# Fitting a minibinder to the charged surface of ribosomal protein uL24

How do you grip a surface where charged and greasy side chains sit side by side? This site on uL24, a protein of the bacterial large ribosomal subunit, spreads arginines and lysines across strands and loops, with valines, isoleucines and a phenylalanine among them. A binder has to cover the nonpolar groups while leaving each charge either a partner or access to water.

The binder here is a helical protein of 70 residues. Every structure and binding change below is computed rather than measured, and reflects how a structure prediction model rates each variant's interface.

Target sequence: MKVKIRKGDRVIVISGKDKGKTGEVIRVIPEKGRVVVHGVNLRIKHQAQTQSRGRTIPAAKVEFEAPIHISNVMLVDPKDGKGTRVRIQRKDGKVIRISARTGTPIDK

Starting binder: DPGDFESEDEAADFYLRRLRQLARQDPEIRRLLRLAVEGPEAEARRAFEELASLAGMPPYLQRDVFADLQ

Modelled complex:
Amino acid sequence: MKVKIRKGDRVIVISGKDKGKTGEVIRVIPEKGRVVVHGVNLRIKHQAQTQSRGRTIPAAKVEFEAPIHISNVMLVDPKDGKGTRVRIQRKDGKVIRISARTGTPIDK
Amino acid sequence: DPGDFESEDEAADFYLRRLRQLARQDPEIRRLLRLAVEGPEAEARRAFEELASLAGMPPYLQRDVFADLQ
């Protein structure tokens, strides 16, 4: 079983237009193998004015992160800030993700 | 709006961002969002229904967005 990316992890983009960017995972879509990463794959869309329950919400421009496939990111090693693969280690009933490159624990 | 988004997941991320944007500027929306995230099931669901209406969220997204807030 390979290590899963979790909400809150820091990742670096390793391919595509955002290569080299780092960010925190804000959403995981496990059934499609996709994640949403803060500051990565930014889209801008306009939303028209809406009315509800006597309130008018004005039209707005919304900038948001669209999902990217997990194959395009790696977890960031907290020691050196570089992308790394991870391995799982069980210790004292806890699952710990360890950087395969430096041996540094990724989880706190 | 059909064709605005490449996927339902993209649309969900748009509306999640929109709700948080509105909550920064509107204390009532902020309270509703907190209830939808942290409140008891029935209260959270009613708060979310109001949020979805205020944000103009299409019905087909509401279940998935609500689930993501939990």

Each variant makes one mutation in the binder and is compared with the working design, meaning the best design so far.

## 1. R18H

Q: Binder R18, on helix 1, hydrogen bonds to target Q47 and the backbone of target P58. What happens with histidine there?

A: The ranking is about the same, and the starting design stays. H18 rests against target Q47 and V62 without those hydrogen bonds, and binder A55 loses its backbone bond to Q47. Packing by the ring may offset the missing polar contacts.

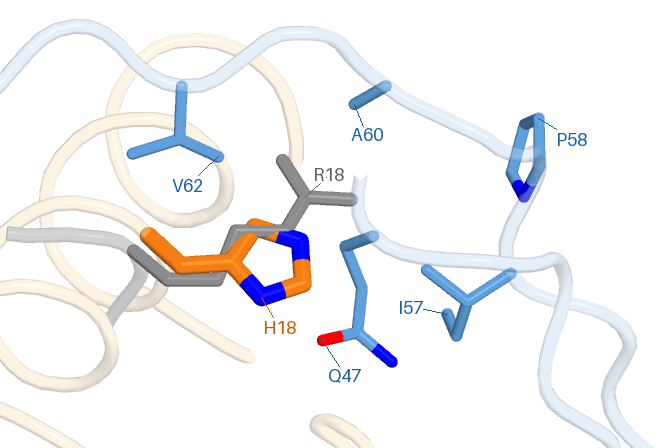
R18H is shown near target Q47, P58 and V62, with the old side chain gray, the new one orange and target residues blue. Throughout, dashed lines are the polar contacts of just the one model drawn; some don't hold up in repeat predictions, and the text doesn't count them.

## 2. R17A

Q: Binder R17, also on helix 1, lies against target V62 and F64 and forms a salt bridge with target E65. How does alanine compare?

A: It brings a large predicted gain, and R17A enters the working design. A17 touches only target F64, while binder R18 now packs against target V62. Removing a bulky cation may let the helix settle more comfortably on this nonpolar patch of a largely positive surface, outweighing the lost salt bridge.

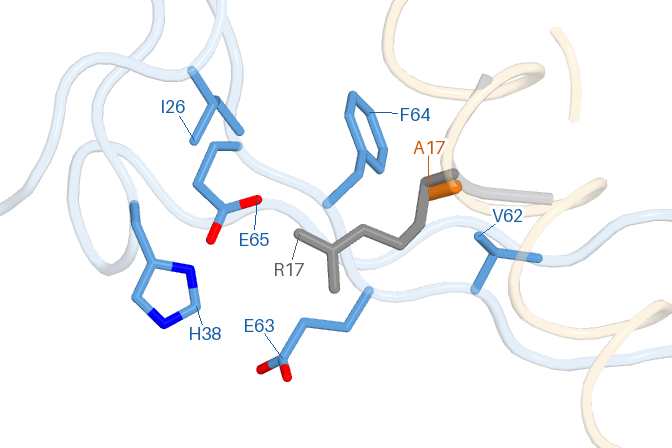
R17A is shown with target V62, F64 and E65.

## 3. R18Y

Q: Binder R18 now leans on target Q47 and V62 while hydrogen bonding to Q47 and the target's P58 backbone. What does tyrosine do here?

A: Predicted affinity is essentially unchanged, so arginine stays. Y18 keeps the packing but not the hydrogen bonds. Binder E10 gains contact with target A66, and binder A55 loses its bond to target Q47. As with histidine, a flat ring seems an adequate substitute.

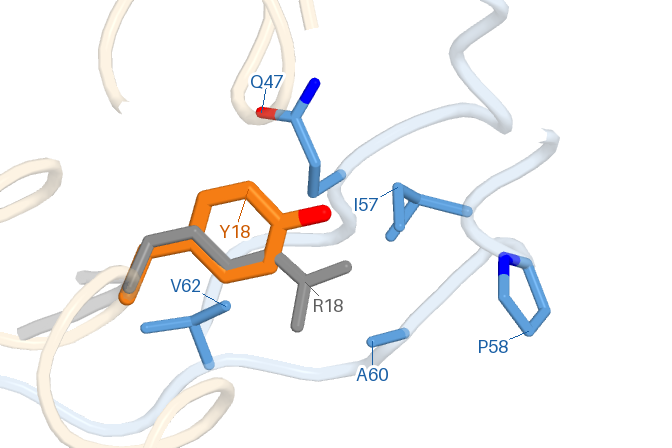
R18Y appears beside target Q47, P58 and V62.

## 4. R18Q

Q: What if the same arginine, with its contacts to target Q47, P58 and V62, becomes glutamine?

A: The variant ranks far worse and is set aside. Q18 still touches target Q47 and V62 but makes no hydrogen bonds to the target, and binder D9 stops packing against target K32. The rings also gave up those bonds, so that alone cannot explain the drop. Perhaps glutamine lacks the broad face needed to compensate.

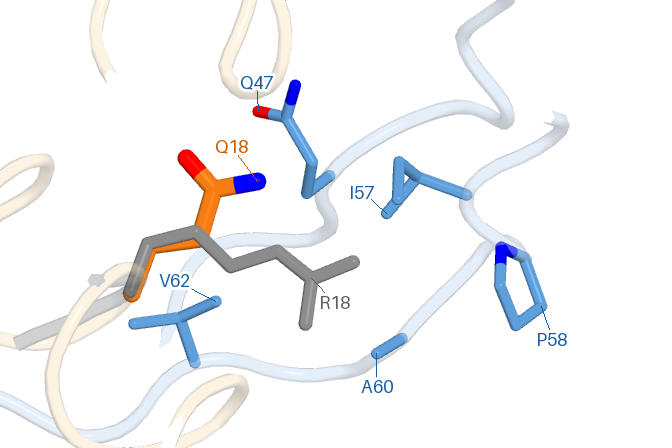
R18Q is drawn with target Q47, P58 and V62.

## 5. F14I

Q: Binder F14, on helix 1, sits among target K45, Q47, V62 and F64. How does isoleucine, another hydrophobic residue, fare?

A: The predicted loss is large, and phenylalanine stays. The model cannot place this binder reliably, so there are no new contacts to interpret. A shorter, branched side chain plausibly fails to cover the surface that the ring spans.

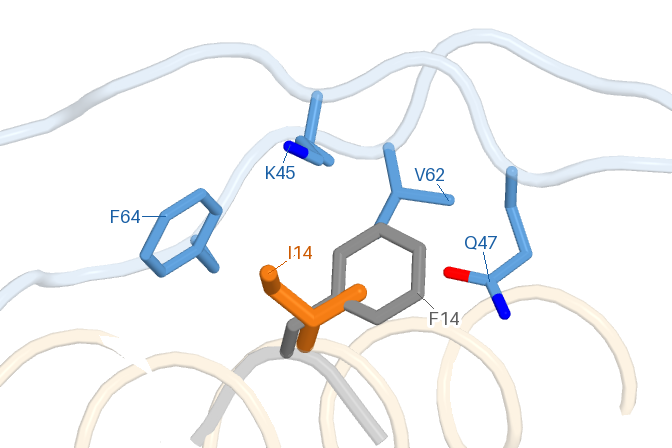
F14I is shown among target K45, Q47, V62 and F64.

## 6. F5L

Q: Binder F5, in the loop before helix 1, rests on target K45. What follows from changing it to leucine?

A: The ranking hardly moves, and the mutation is not kept. L5 has no consistent contact with the target, while binder D9 gains a salt bridge to target R34. Either the ring contributes little or the new charge pair makes up for it.

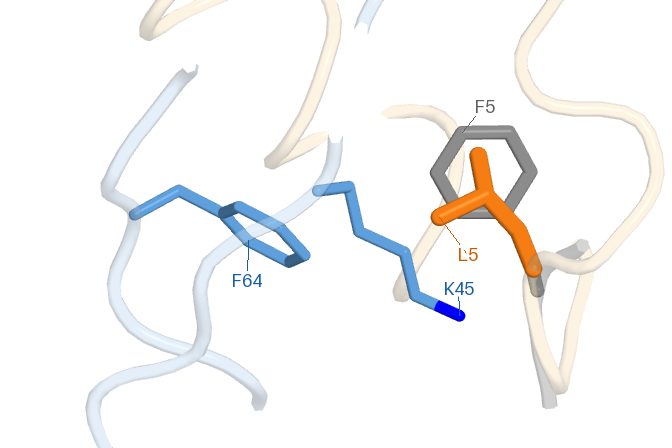
F5L appears near target K45 and F64.

## 7. D9T

Q: Binder D9, on helix 1, touches target I29, packs and pairs its charge with target K32, and hydrogen bonds through its backbone to target R27. What is the effect of threonine?

A: Predicted affinity is lower, so aspartate remains. T9 retains only the contact with target I29. A neutral side chain cannot form the salt bridge to the lysine, which is a likely source of the loss.

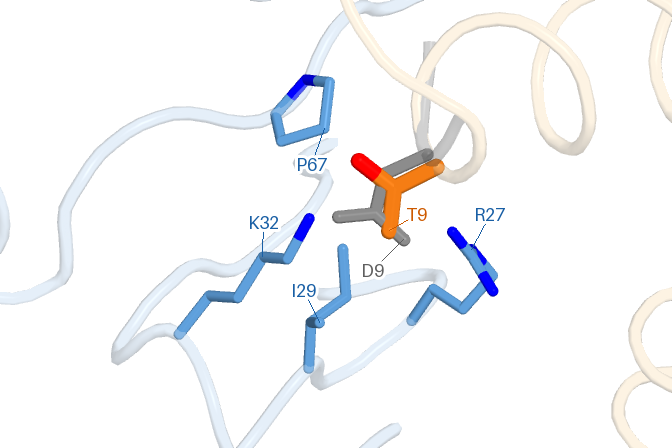
D9T is drawn beside target R27, I29 and K32.

## 8. F14Y

Q: Tyrosine adds a hydroxyl to binder F14, whose ring meets target K45, Q47, V62 and F64. How does that play out?

A: It is computed to be strongly unfavorable and is dropped. Y14 packs against target K45, V62 and F64 and hydrogen bonds to Q47. Among other shifts, binder R18 loses its own bond to Q47, while binder D4 and D9 gain salt bridges to target K45 and R27, respectively. The hydroxyl may be costly to bury, or may disturb its neighbors.

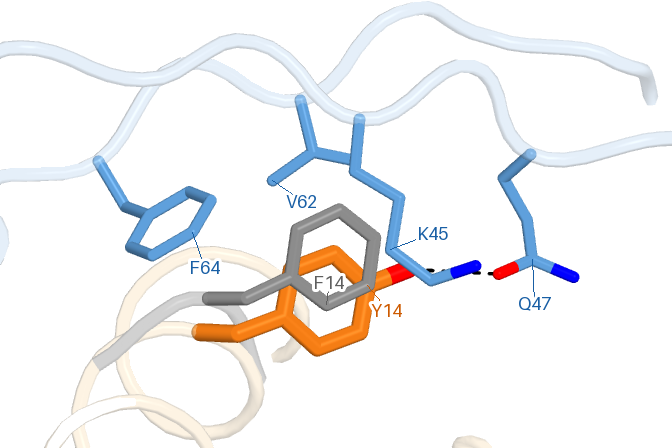
F14Y is shown with target K45, Q47, V62 and F64.

## 9. A55T

Q: Binder A55, on helix 3, hydrogen bonds through its backbone to target Q47. What does threonine change?

A: The variant ranks about level, and alanine is retained. T55 makes the same bond, and binder L54 picks up contact with target I57. Because the bond uses the main chain, the side chain probably matters little.

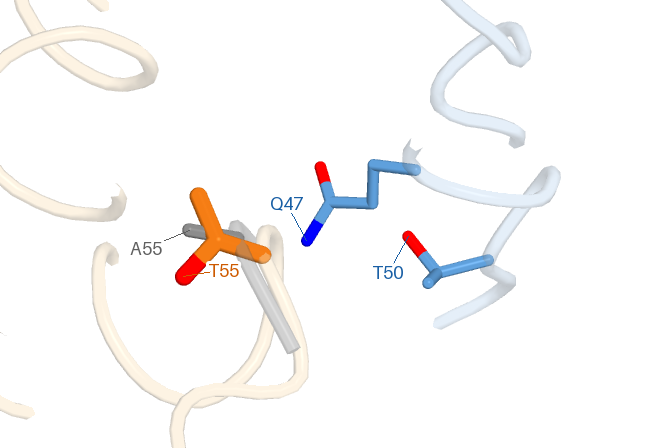
A55T appears next to target Q47 and T50.

## 10. F14V

Q: How does valine do in place of binder F14, against target K45, Q47, V62 and F64?

A: Predicted affinity is far lower, and the working design keeps F14. As with isoleucine, no dependable bound arrangement emerges. Valine is smaller still and a poor helix former, so it may both leave a gap and unsettle helix 1.

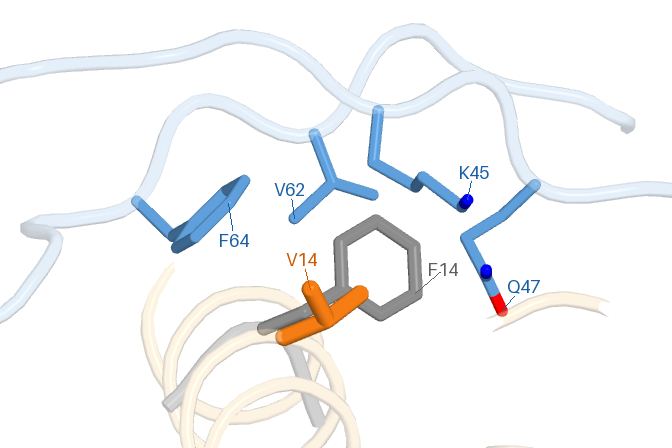
F14V is drawn among target K45, Q47, V62 and F64.

## 11. L22Y

Q: Binder L22, on helix 1, only grazes target I57. What comes of putting tyrosine there?

A: The result is a predicted loss, so leucine stays. Y22 lies against target I57 and P58 and hydrogen bonds to the backbone of target T56. Meanwhile, binder R18 trades its bonds to target Q47 and P58 for contacts with target T50 and I57. The larger ring may gain its contacts at the arginine's expense.

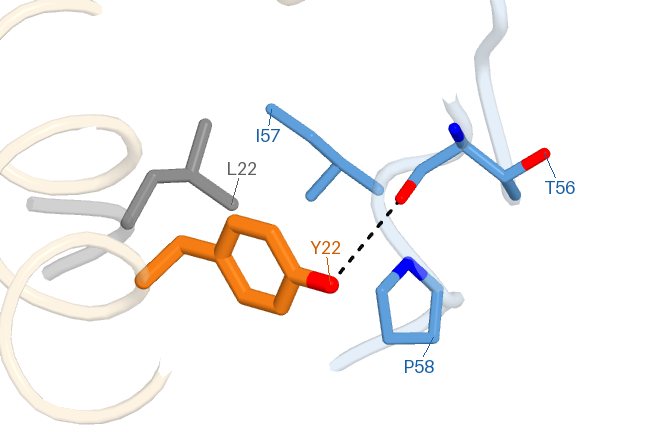
L22Y is shown beside target T56, I57 and P58.

## 12. D68E

Q: In the working design, binder D68 on helix 4 touches target R27 without a salt bridge. What happens with glutamate, one methylene longer?

A: This variant ranks better, and D68E is carried forward. E68 both packs against target R27 and forms a salt bridge with it, and binder E10 gains contact with target A66. The extra reach probably brings the carboxylate into a better position against the arginine.

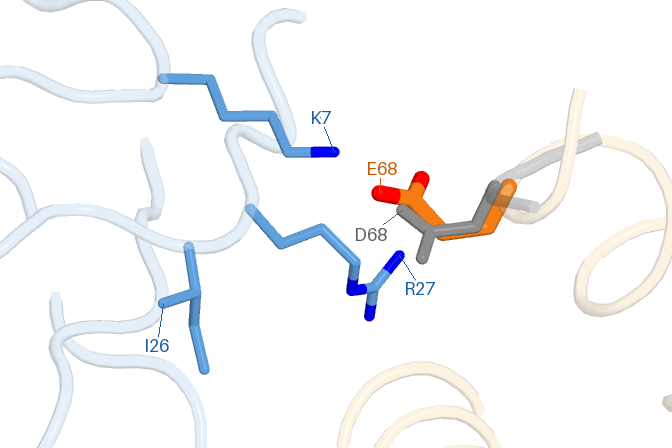
D68E appears with target K7, I26 and R27.

## 13. F14W

Q: Binder F14 now contacts target K45, V62 and F64. How does the larger aromatic tryptophan compare?

A: It ranks far worse and is not adopted. The model finds no trustworthy placement for the binder, so any reason is tentative. The indole may simply be too big for the space that phenylalanine fills.

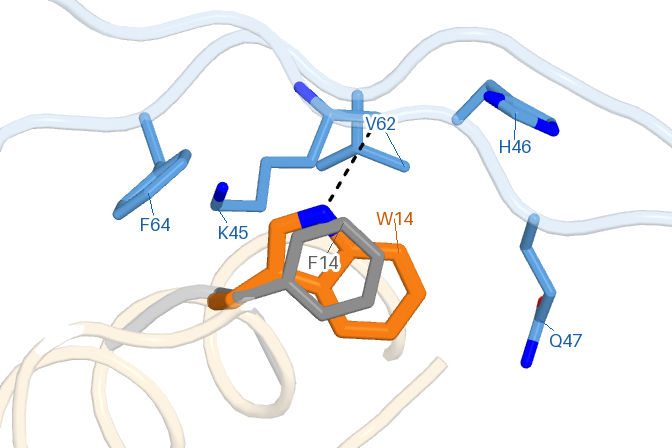
F14W is drawn with target K45, Q47, V62 and F64.

## 14. Y15E

Q: Binder Y15, on helix 1, makes only glancing contact with target Q47. What does glutamate do at this position?

A: It produces a large predicted loss, and tyrosine stays. E15 has no persistent target contact. Binder R18 loses its hydrogen bonds to target Q47 and P58, and binder E50 comes away from target R53. Tyrosine may brace the binder's own structure, or the new acid may draw R18 away from the target.

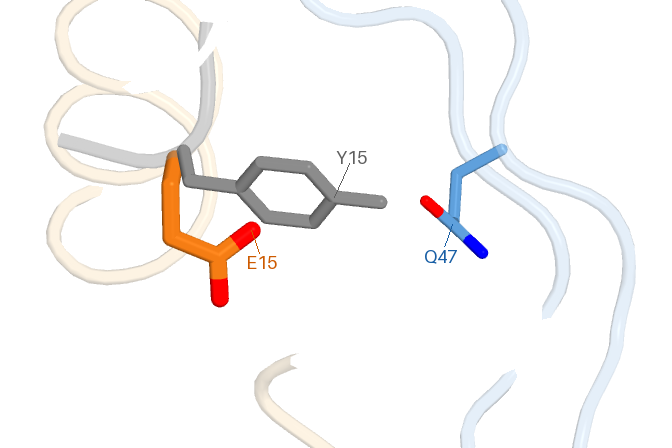
Y15E is shown near target Q47.

## 15. D9S

Q: Binder D9 contacts target I29, forms a salt bridge with target K32, and bonds through its backbone to target R27. What about serine?

A: The mutation is computed to be unfavorable and is left out. S9 keeps just the backbone bond. Serine and threonine preserve different contacts, yet both lose target K32, which points to the negative charge as the useful feature.

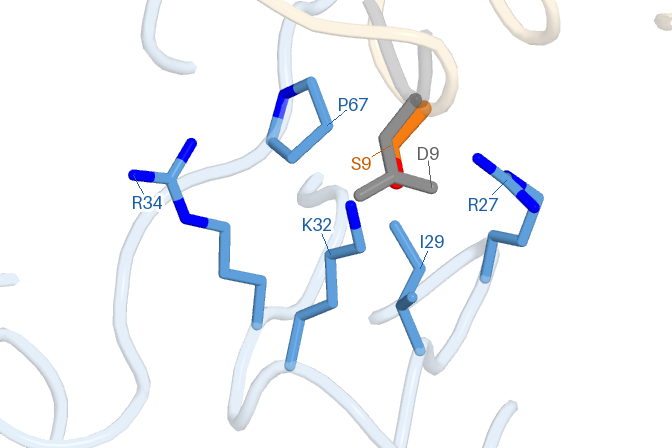
D9S appears beside target R27, I29 and K32.

## 16. D13Q

Q: Binder D13, on helix 1, forms a salt bridge with target R27 and rests on target V36. How does neutral glutamine fare?

A: Predicted affinity is higher, and D13Q joins the working design. Q13 hydrogen bonds to target R27 and still touches V36. Binder P2 gains packing and a backbone bond with target K45, and binder L22 settles against target I57. With binder E68 already pairing with R27, an amide may suit a spot beside valine better than another charge does.

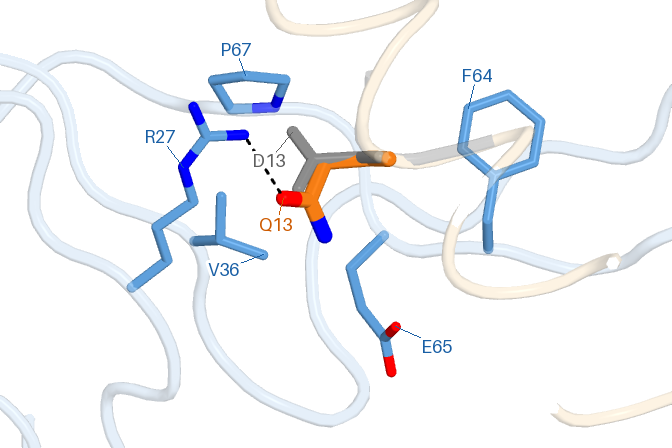
D13Q is drawn with target R27, V36 and F64.

## 17. D4N

Q: Binder D4, in the opening loop, hydrogen bonds through its backbone to target K45. What is the effect of asparagine?

A: There is no appreciable predicted change, so aspartate stays. N4 keeps the backbone bond, although binder P2 loses its own to the same lysine. The charge at position 4 appears dispensable.

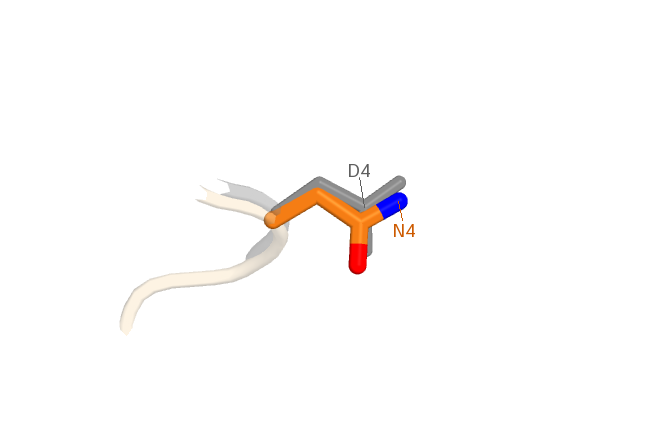
D4N is shown with no target residue close enough to be drawn.

## 18. Q21S

Q: Binder Q21, on helix 1, hydrogen bonds to the backbone of target K61. What happens when it becomes serine?

A: The variant ranks worse, and glutamine is retained. S21 makes no lasting target contact, probably because it is too short. Binder P2 also lets go of target K45, and binder Q13 loses its bond to target R27. New contacts from binder R18 to target Q47 and binder L54 to target T50 apparently do not compensate.

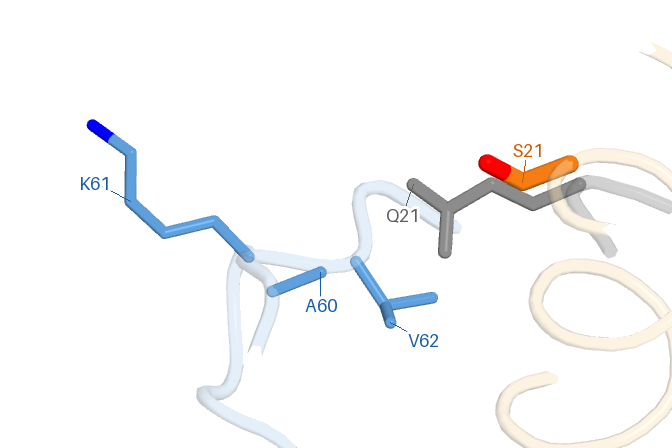
Q21S appears next to target A60, K61 and V62.

## What this target wants from a binder

The best design overall combines R17A, D68E and D13Q. It ranks far better than the start, and its interface is predicted with confidence.

Final binder: DPGDFESEDEAAQFYLARLRQLARQDPEIRRLLRLAVEGPEAEARRAFEELASLAGMPPYLQRDVFAELQ

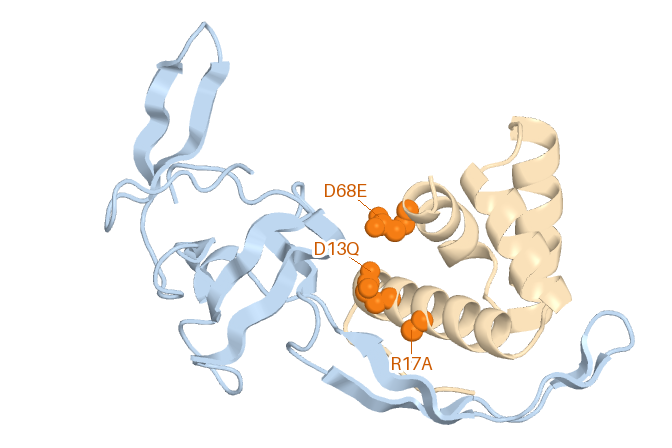
The whole final complex is shown with the target pale blue, the binder pale orange and the side chains that differ from the start as orange spheres.

The predictions favor a closely fitted nonpolar center on helix 1. Binder position 14 needs phenylalanine against target K45, V62 and F64, as the smaller, larger and more polar replacements tried all rank far worse. Beside it, position 17 does much better with a small alanine than with arginine.

Around that center, they favor polar groups with suitable charge and reach. On the binder, that means aspartate at 9 for target K32, glutamate at 68 and glutamine at 13 for target R27, and glutamine at 21 for the backbone of target K61. Position 18 accepts arginine or the rings of histidine and tyrosine, while positions 4, 5 and 55 tolerate the substitutions tried.

The changes to avoid, by these predictions, are replacing binder F14, putting a small neutral residue at 9, shortening 21 to serine, and placing glutamate at 15, glutamine at 18 or tyrosine at 22. Be wary, too, of added contacts that displace a neighbor's: this surface appears to reward side chains that fit together.